The binder, a nanobody, covered a patch of helices, strands and loops on a YybH family protein from Rhodobacterales. This surface mixed aromatic and aliphatic side chains with polar groups and exposed backbone.

Target sequence: MKLMTTLATAFLLSPLASFADGHQAELEAELLAFNDRFNAYAEAHDVDGIVSLYGEESLWIAPKTPPAPAPVLARQTFSFLVANEGSISHTVDHLTISDDGTQAVMIGDAIVLVEKAGLDFTGTYLFVLEKEGDTWEIVADMFNQHVEE

Starting nanobody: DVQLVESGGGLVQPGGSLRLSCAASGRLPSKYIMGWFRQAPGKAREFVVAIVNIGGTDDAVSLEGRFTISRDNAKNTVYLQINSLRPEDTAVYYCASGEYDKSGFPFYEGNYDYWGQGTLVTVSS

Here is the predicted structure of the unmutated complex.
């Protein structure tokens, strides 16, 4: 009787943990692919592509300014990069996914070059993402710029 | 202190051109940014164009080719040339300046310490 209860408890818990780990890995792969699309759009200077990654109500949080509508500011930023032969790319250094798989936080380096403006720096970006149906969208974009020593 | 005074706004027809002036009083730093922003009714203020100097020559940075910026150092004045005017260009246009230390993009308003009062451009529809 004691042996049967112990085996039943251990057996029932193991399959659920394996299923949860597999779902987590699938979501991580989706978010890494999201970053690959961001970088591909940025490299191609595809402003419409970049803006499509942002939710319509998303927030842009730049240094020293109040939050602003991200679709507007993302279009401005990437139109500026196109017009001035600038570039940006993102790494993914940290990725956290909510237990229910509906939200994520993505943090990494933003590598920026705009020679005309004297910009050649690394900064940190933070995306808050939400899953809408089968797709992820940015709901908040916050960033800074690393200072030189 | 730097004071900035815009002029040259007015009523124009679509497809026309307009030249705005911004007279600066006071000394600009050796590394500077001078730019133009605009604010349409009911919208946020937005970047148009700037001149950036990081210790060498003036470089213009813009969002589109209809807007060009130039500087007359002798008169301490910057100009905004707007070509192929459209009704959506109707806005109050602001001149702004600041010291530029390569901290963020030229379109961040935080790069600009001094602002003019604005000049109204109206493009008829």
């Amino acid at each position: 009787m004691k042996l049967m209860t112990t085996l039943a408890t251990a057996f029932l818990l193991s399959p659920l943990a394996s299923f949860a780990d597999g779902h987590q890995a699938e979501l991580e792969a989706e978010l890494l692919a999201f970053n690959d699309r961001f970088n591909a759009y940025a490299e191609a200077h595809d402003v419409d592509g970049i803006v499509s990654l942002y939710g319509e109500e998303s927030l842009w949080i730049a240094p020293k300014t109040p939050p602003a509508p991200a679709p507007v500011l993302a279009r401005q930023t990437f139109s500026f990069l196109v017009a001035n032969e600038g570039s940006i790319s993102h790494t993914v250094d940290h990725l956290t996914i909510s237990d229910d798989g509906t939200q994520a936080v993505m943090i990494g380096d933003a590598i920026v070059l705009v020679e005309k403006a004297g910009l050649d720096f690394t900064g940190t970006y933070l995306f808050v993402l939400e899953k809408e149906g089968d797709t992820w969208e940015i709901v908040a974009d916050m960033f800074n710029q690393h200072v030189e020593e | 202190d730097v004071q900035l005074v815009e002029s040259g706004g007015g009523l124009v027809q679509p497809g026309g051109s307009l030249r705005l002036s911004c007279a600066a009083s006071g000394r600009l730093p050796s590394k500077y940014i001078m730019g133009w922003f605009r604010q349409a009714p009911g919208k946020a203020r937005e970047f148009v164009v700037a001149i950036v100097n990081i210790g060498g020559t003036d470089d213009a940075v813009s969002l589109e080719g209809r807007f060009t910026i130039s500087r007359d150092n002798a008169k301490n004045t910057v100009y905004l040339q707007i070509n192929s005017l459209r009704p959506e260009d109707t806005a109050v246009y602001y001149c702004a300046s600041g010291e530029y230390d390569k901290s963020g993009f030229p379109f961040y308003e935080g790069n600009y310490d001094y602002w003019g009062q604005g000049t109204l451009v109206t493009v008829s529809s």

All structures and binding effects described here were computed, not measured. Numbering ran sequentially along each chain, without an antibody scheme. Each candidate was made from, and compared with, the best design so far, called the reference.

The first candidate carried S103L/F105I/Y108F in the binder's CDR3 loop. S103 had grazed target Q145, F105 had nestled among target T77, F80, L81, V112 and L119, and Y108 had rested on target A62 and F143. Modelled with the target, this variant seemed a far weaker binder. No reliable pose emerged. Losing the F105 ring from its largely hydrophobic pocket was a plausible cause, but the swaps could not be separated.

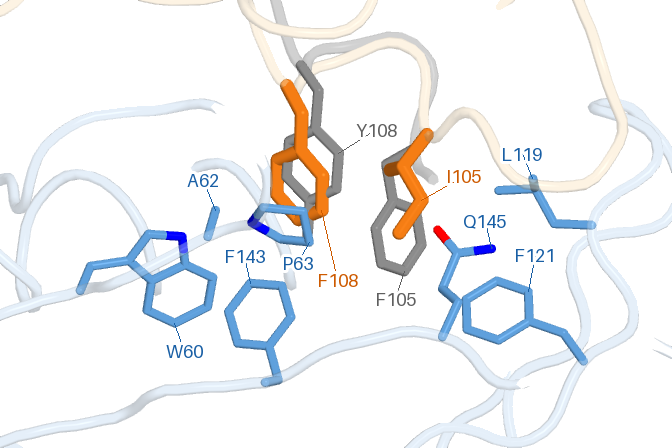
F105I and Y108F, with old side chains gray and new ones orange, near target residues in blue including W60, L119 and F143. These views use one predicted model apiece and draw its polar contacts as dashes; only those that persist from model to model count as bonds in the text.

Y100D replaced a CDR3 tyrosine that had hydrogen-bonded to the backbone of target A117. The variant was predicted to be a weaker binder than the reference. Aspartate found no lasting contact, probably being too short and unable to donate that bond. Binder V61 also left target N84 and K116, and binder K102 left target G118.

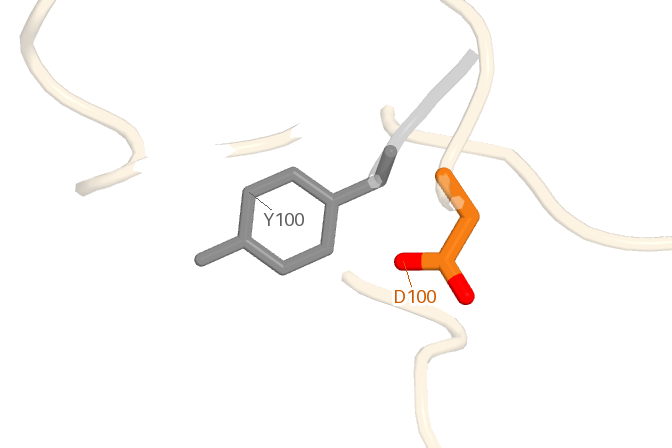
Y100D, with the old binder laid onto the new pose.

G55D put an acid in CDR2, where glycine had made no regular contact with the target. With this swap, predicted binding got better, and the candidate became the reference. Aspartate had no steady partner either, so the contacts did not explain the gain.

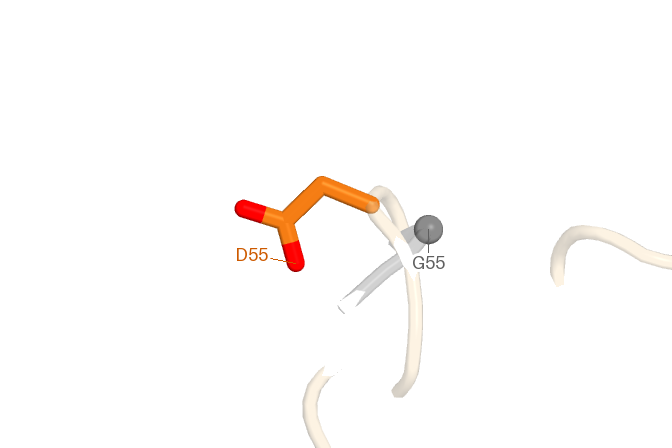
G55D, with no target residue near enough to draw.

S103E/F105E/F107M altered CDR3, where S103 had brushed target K64 and Q145, F105 had filled its pocket, and F107 had lain along target helix residues Q76, T77 and F80. After these swaps, the binder was expected to hold on far more loosely than the reference. It could not be placed with confidence. Burying a glutamate among hydrophobic groups would be costly, although the other swaps may have contributed.

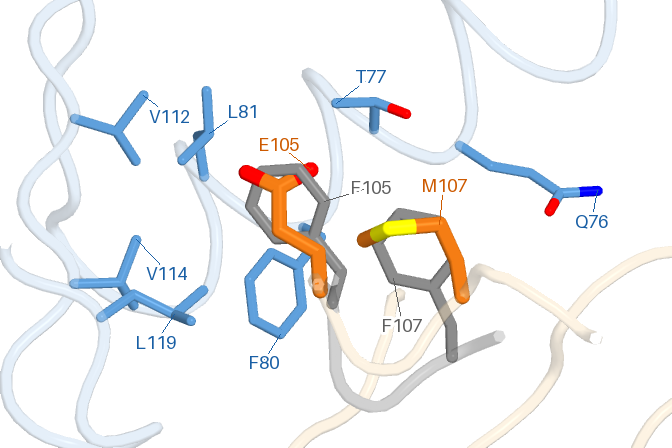
F105E and F107M beside target Q76, T77, F80, L81 and L119.

Y100G removed the side chain that both leaned on target A117 and bonded to its backbone. Computed target engagement was greatly reduced relative to the reference. Glycine made no stable contact, and binder V61, K102 and P106 lost their links to target K116, Q145 and A117, respectively. The tyrosine may have braced the loop, which flexible glycine could not do.

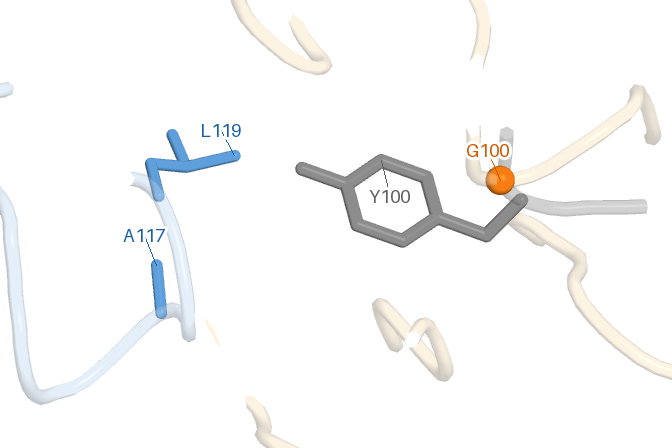
Y100G beside target A117 and L119.

Y100S/S103T/Y108W changed that tyrosine again, along with S103, at the fringe of target K64 and Q145, and Y108, against target A62. By prediction, this binder was likely much looser than the reference. W108 reached target P63, F143 and Q145, and T103 made a backbone hydrogen bond with target Q145. However, S100 had no steady partner, and binder K102 and G104 lost their bonds to that glutamine. The earlier single swaps made the missing Y100 the leading suspect.

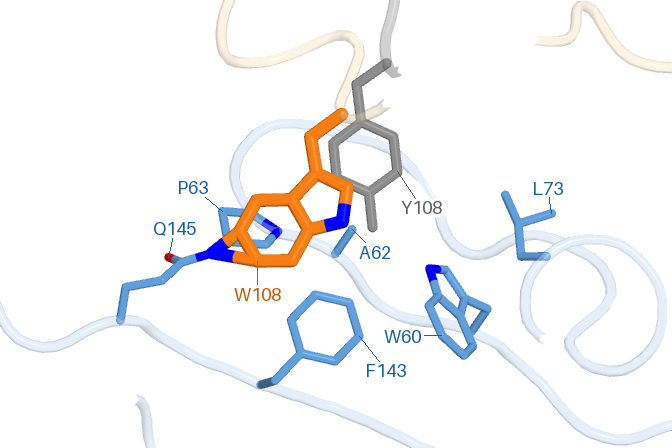
Y108W among target W60, A62, P63, F143 and Q145.

P29F exchanged a CDR1 proline that had no persistent target contact. In the modelled complex, the variant was seemingly a weaker binder. Phenylalanine gained no contact, leaving the loss unexplained, though proline may have helped shape its loop.

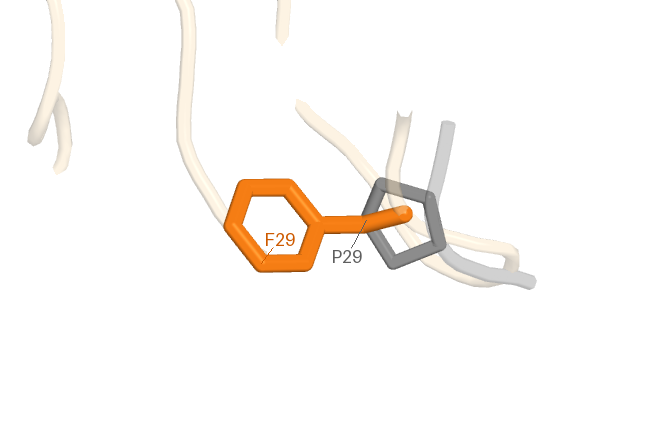
P29F, with no target residue close enough to show.

F107V shrank the CDR3 side chain lying across target Q76, T77 and F80. This variant was predicted to be a stronger binder than the reference and was carried forward. Valine kept only target F80, while neighbouring binder Y108 settled against target W60 and T77 and hydrogen-bonded to the latter. The smaller residue apparently made room for the tyrosine.

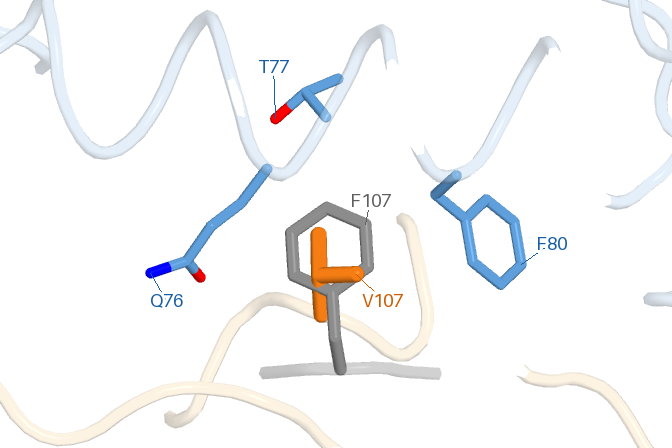
F107V against target Q76, T77 and F80.

I54S replaced a CDR2 isoleucine resting on target G118. When it came to this swap, computed binding stayed about where it was, and I54 was retained. Serine only skimmed the target glycine, suggesting that this contact contributed little.

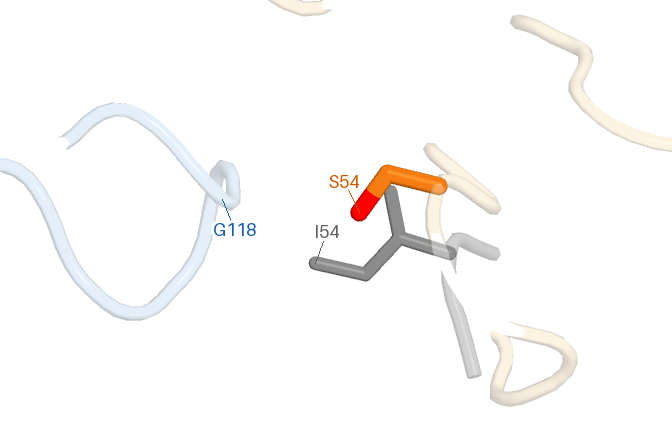
I54S beside target G118.

K102Y changed a CDR3 lysine that had a backbone hydrogen bond with target Q145. Afterwards, the binder was predicted to hold on about as tightly as the reference, which stood. Tyrosine preserved the bond and leaned on target G118, while binder I54 reached target A117. A backbone interaction could presumably tolerate either side chain.

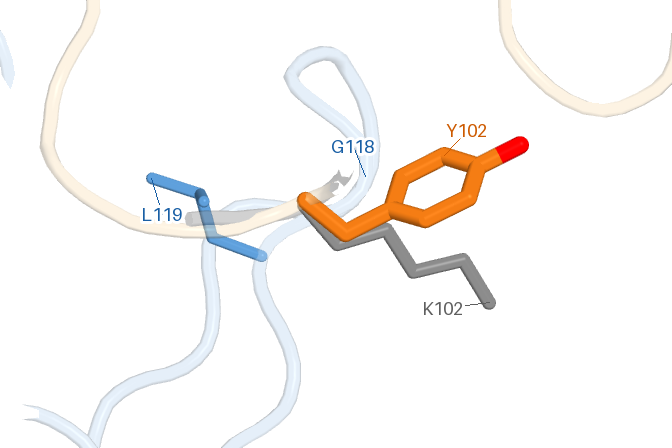
K102Y near target G118 and L119.

K102R/F105S/Y108F altered the same lysine, the pocket-filling F105, and Y108, which now touched target W60, A62 and F143 and bonded to target T77. Predicted engagement was reduced relative to the reference. R102 kept the backbone bond, but S105 merely grazed target F80 and L119. F108 retained most of the ring's packing without the hydrogen bond. An emptied pocket, a missing hydroxyl or both could have been responsible.

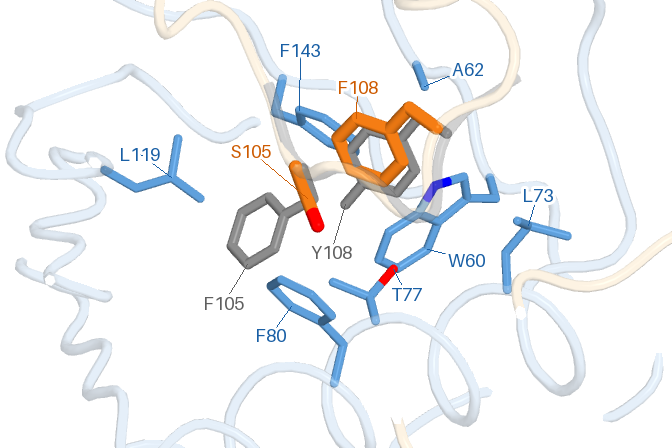
Y108F and F105S with target W60, T77, F80, L119 and F143.

V107L lengthened the valine that sat on target F80. The resulting binder was likely looser than the reference, according to the computation. Leucine added a contact with target T77, and binder Y108 ceased to pack there. Like phenylalanine before it, leucine seemed to compete with the tyrosine for space.

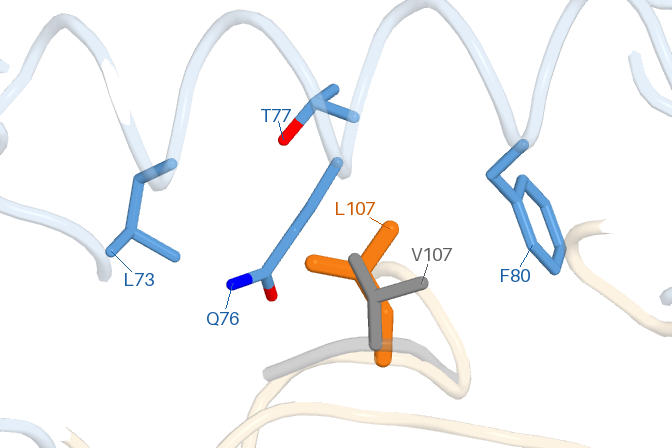
V107L near target L73, Q76, T77 and F80.

S103R introduced a long, charged side chain where serine had lightly touched target Q145. Modelled in complex, the variant seemed no different as a binder and was not kept. Arginine made only glancing contacts with target G118, L119, F121 and Q145, probably too slight to matter.

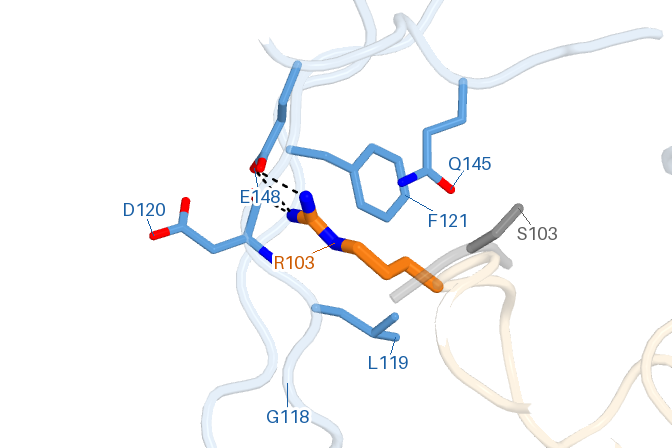
S103R near target G118, L119, F121 and Q145.

P106M replaced the CDR3 proline lodged against target F80 and A117. The variant was predicted to be a far weaker binder than the reference. Methionine touched both residues too, although binder V52 lost target A117. That small change hardly accounted for the drop; proline's rigid ring may have held the loop in its binding shape.

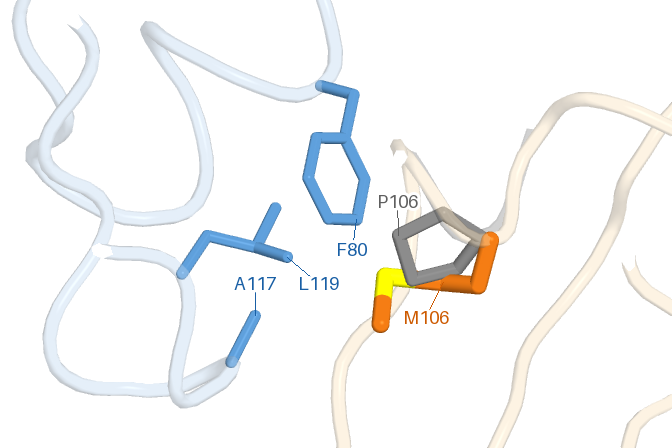
P106M beside target F80, A117 and L119.

K102Q/G104L/G110A changed CDR3 residues flanking the hydrophobic centre. K102 and G104 had formed backbone hydrogen bonds with target Q145, and G110 had brushed target loop residues P63, K64 and T65. Here predicted binding got better, and the candidate became the reference. Q102 bonded to the backbone of target G118, L104 covered target P63, and A110 stayed marginal. Binder S103 took over the bonding to target Q145, and binder D101 formed a salt bridge with target K64. Binder Y108 gained a hydrogen bond to target W60 while losing its packing, though not its bond, with target T77. The gain plausibly came from this rearrangement, with no swap individually credited.

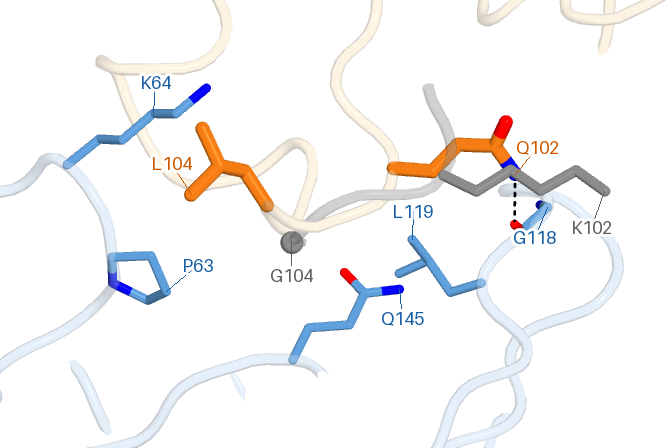
K102Q and G104L with target P63, K64, G118 and Q145.

Q102K/F105I/V107F replaced the glutamine bonded to target G118, the phenylalanine among target T77, F80, L81 and L119, and the valine on target F80. After these swaps, the binder was expected to hold on far more loosely than the reference. K102 made only faint contacts, and I105 kept just target F80. F107 again spread over target Q76, T77 and F80, while binder Y108 lost its packing on target W60 and its bond to target T77. An underfilled pocket and a crowded tyrosine may both have contributed.

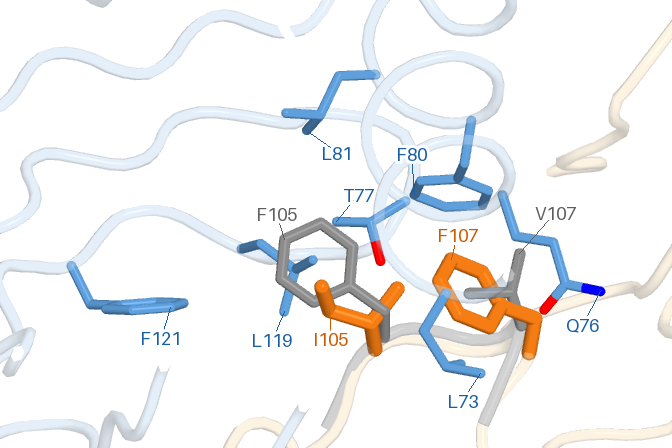
F105I and V107F near target Q76, T77, F80, L81 and L119.

The best design overall carried G55D/K102Q/G104L/F107V/G110A. It had a confidently modelled interface and was predicted to bind far better than the starting nanobody.

Final sequence: DVQLVESGGGLVQPGGSLRLSCAASGRLPSKYIMGWFRQAPGKAREFVVAIVNIDGTDDAVSLEGRFTISRDNAKNTVYLQINSLRPEDTAVYYCASGEYDQSLFPVYEANYDYWGQGTLVTVSS

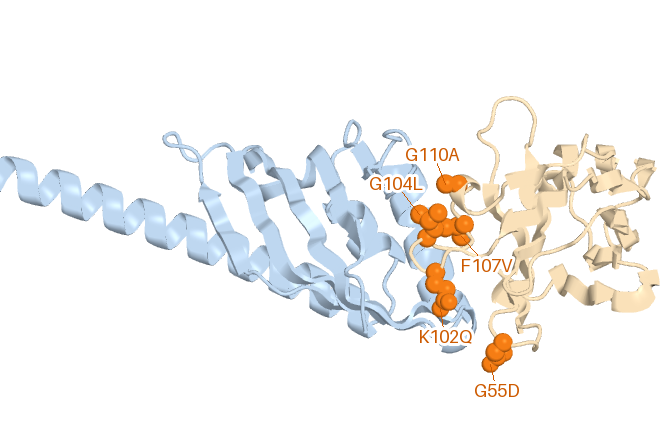
The final complex, with the target pale blue, the binder pale orange and side chains differing from the start as orange spheres.

The predictions favoured a binder that surrounded target F80 with hydrophobic groups: framework F47, V61 and L63, which were never varied, and CDR3 positions 105 to 107. That loop did best with phenylalanine filling the pocket at 105, proline at 106 and a compact valine at 107. On either side, tyrosines at 100 and 108 combined packing with hydrogen bonds, though 108 was never changed alone. Binder Q102, L104 and A110 were favoured as a set, and D55 and P29 for reasons the contacts did not reveal. Positions 54, 102 and 103 tolerated the single swaps tried. The predictions argued against small or acidic residues at 100, methionine at 106 and extra bulk at 107, and against every combination that gave up F105.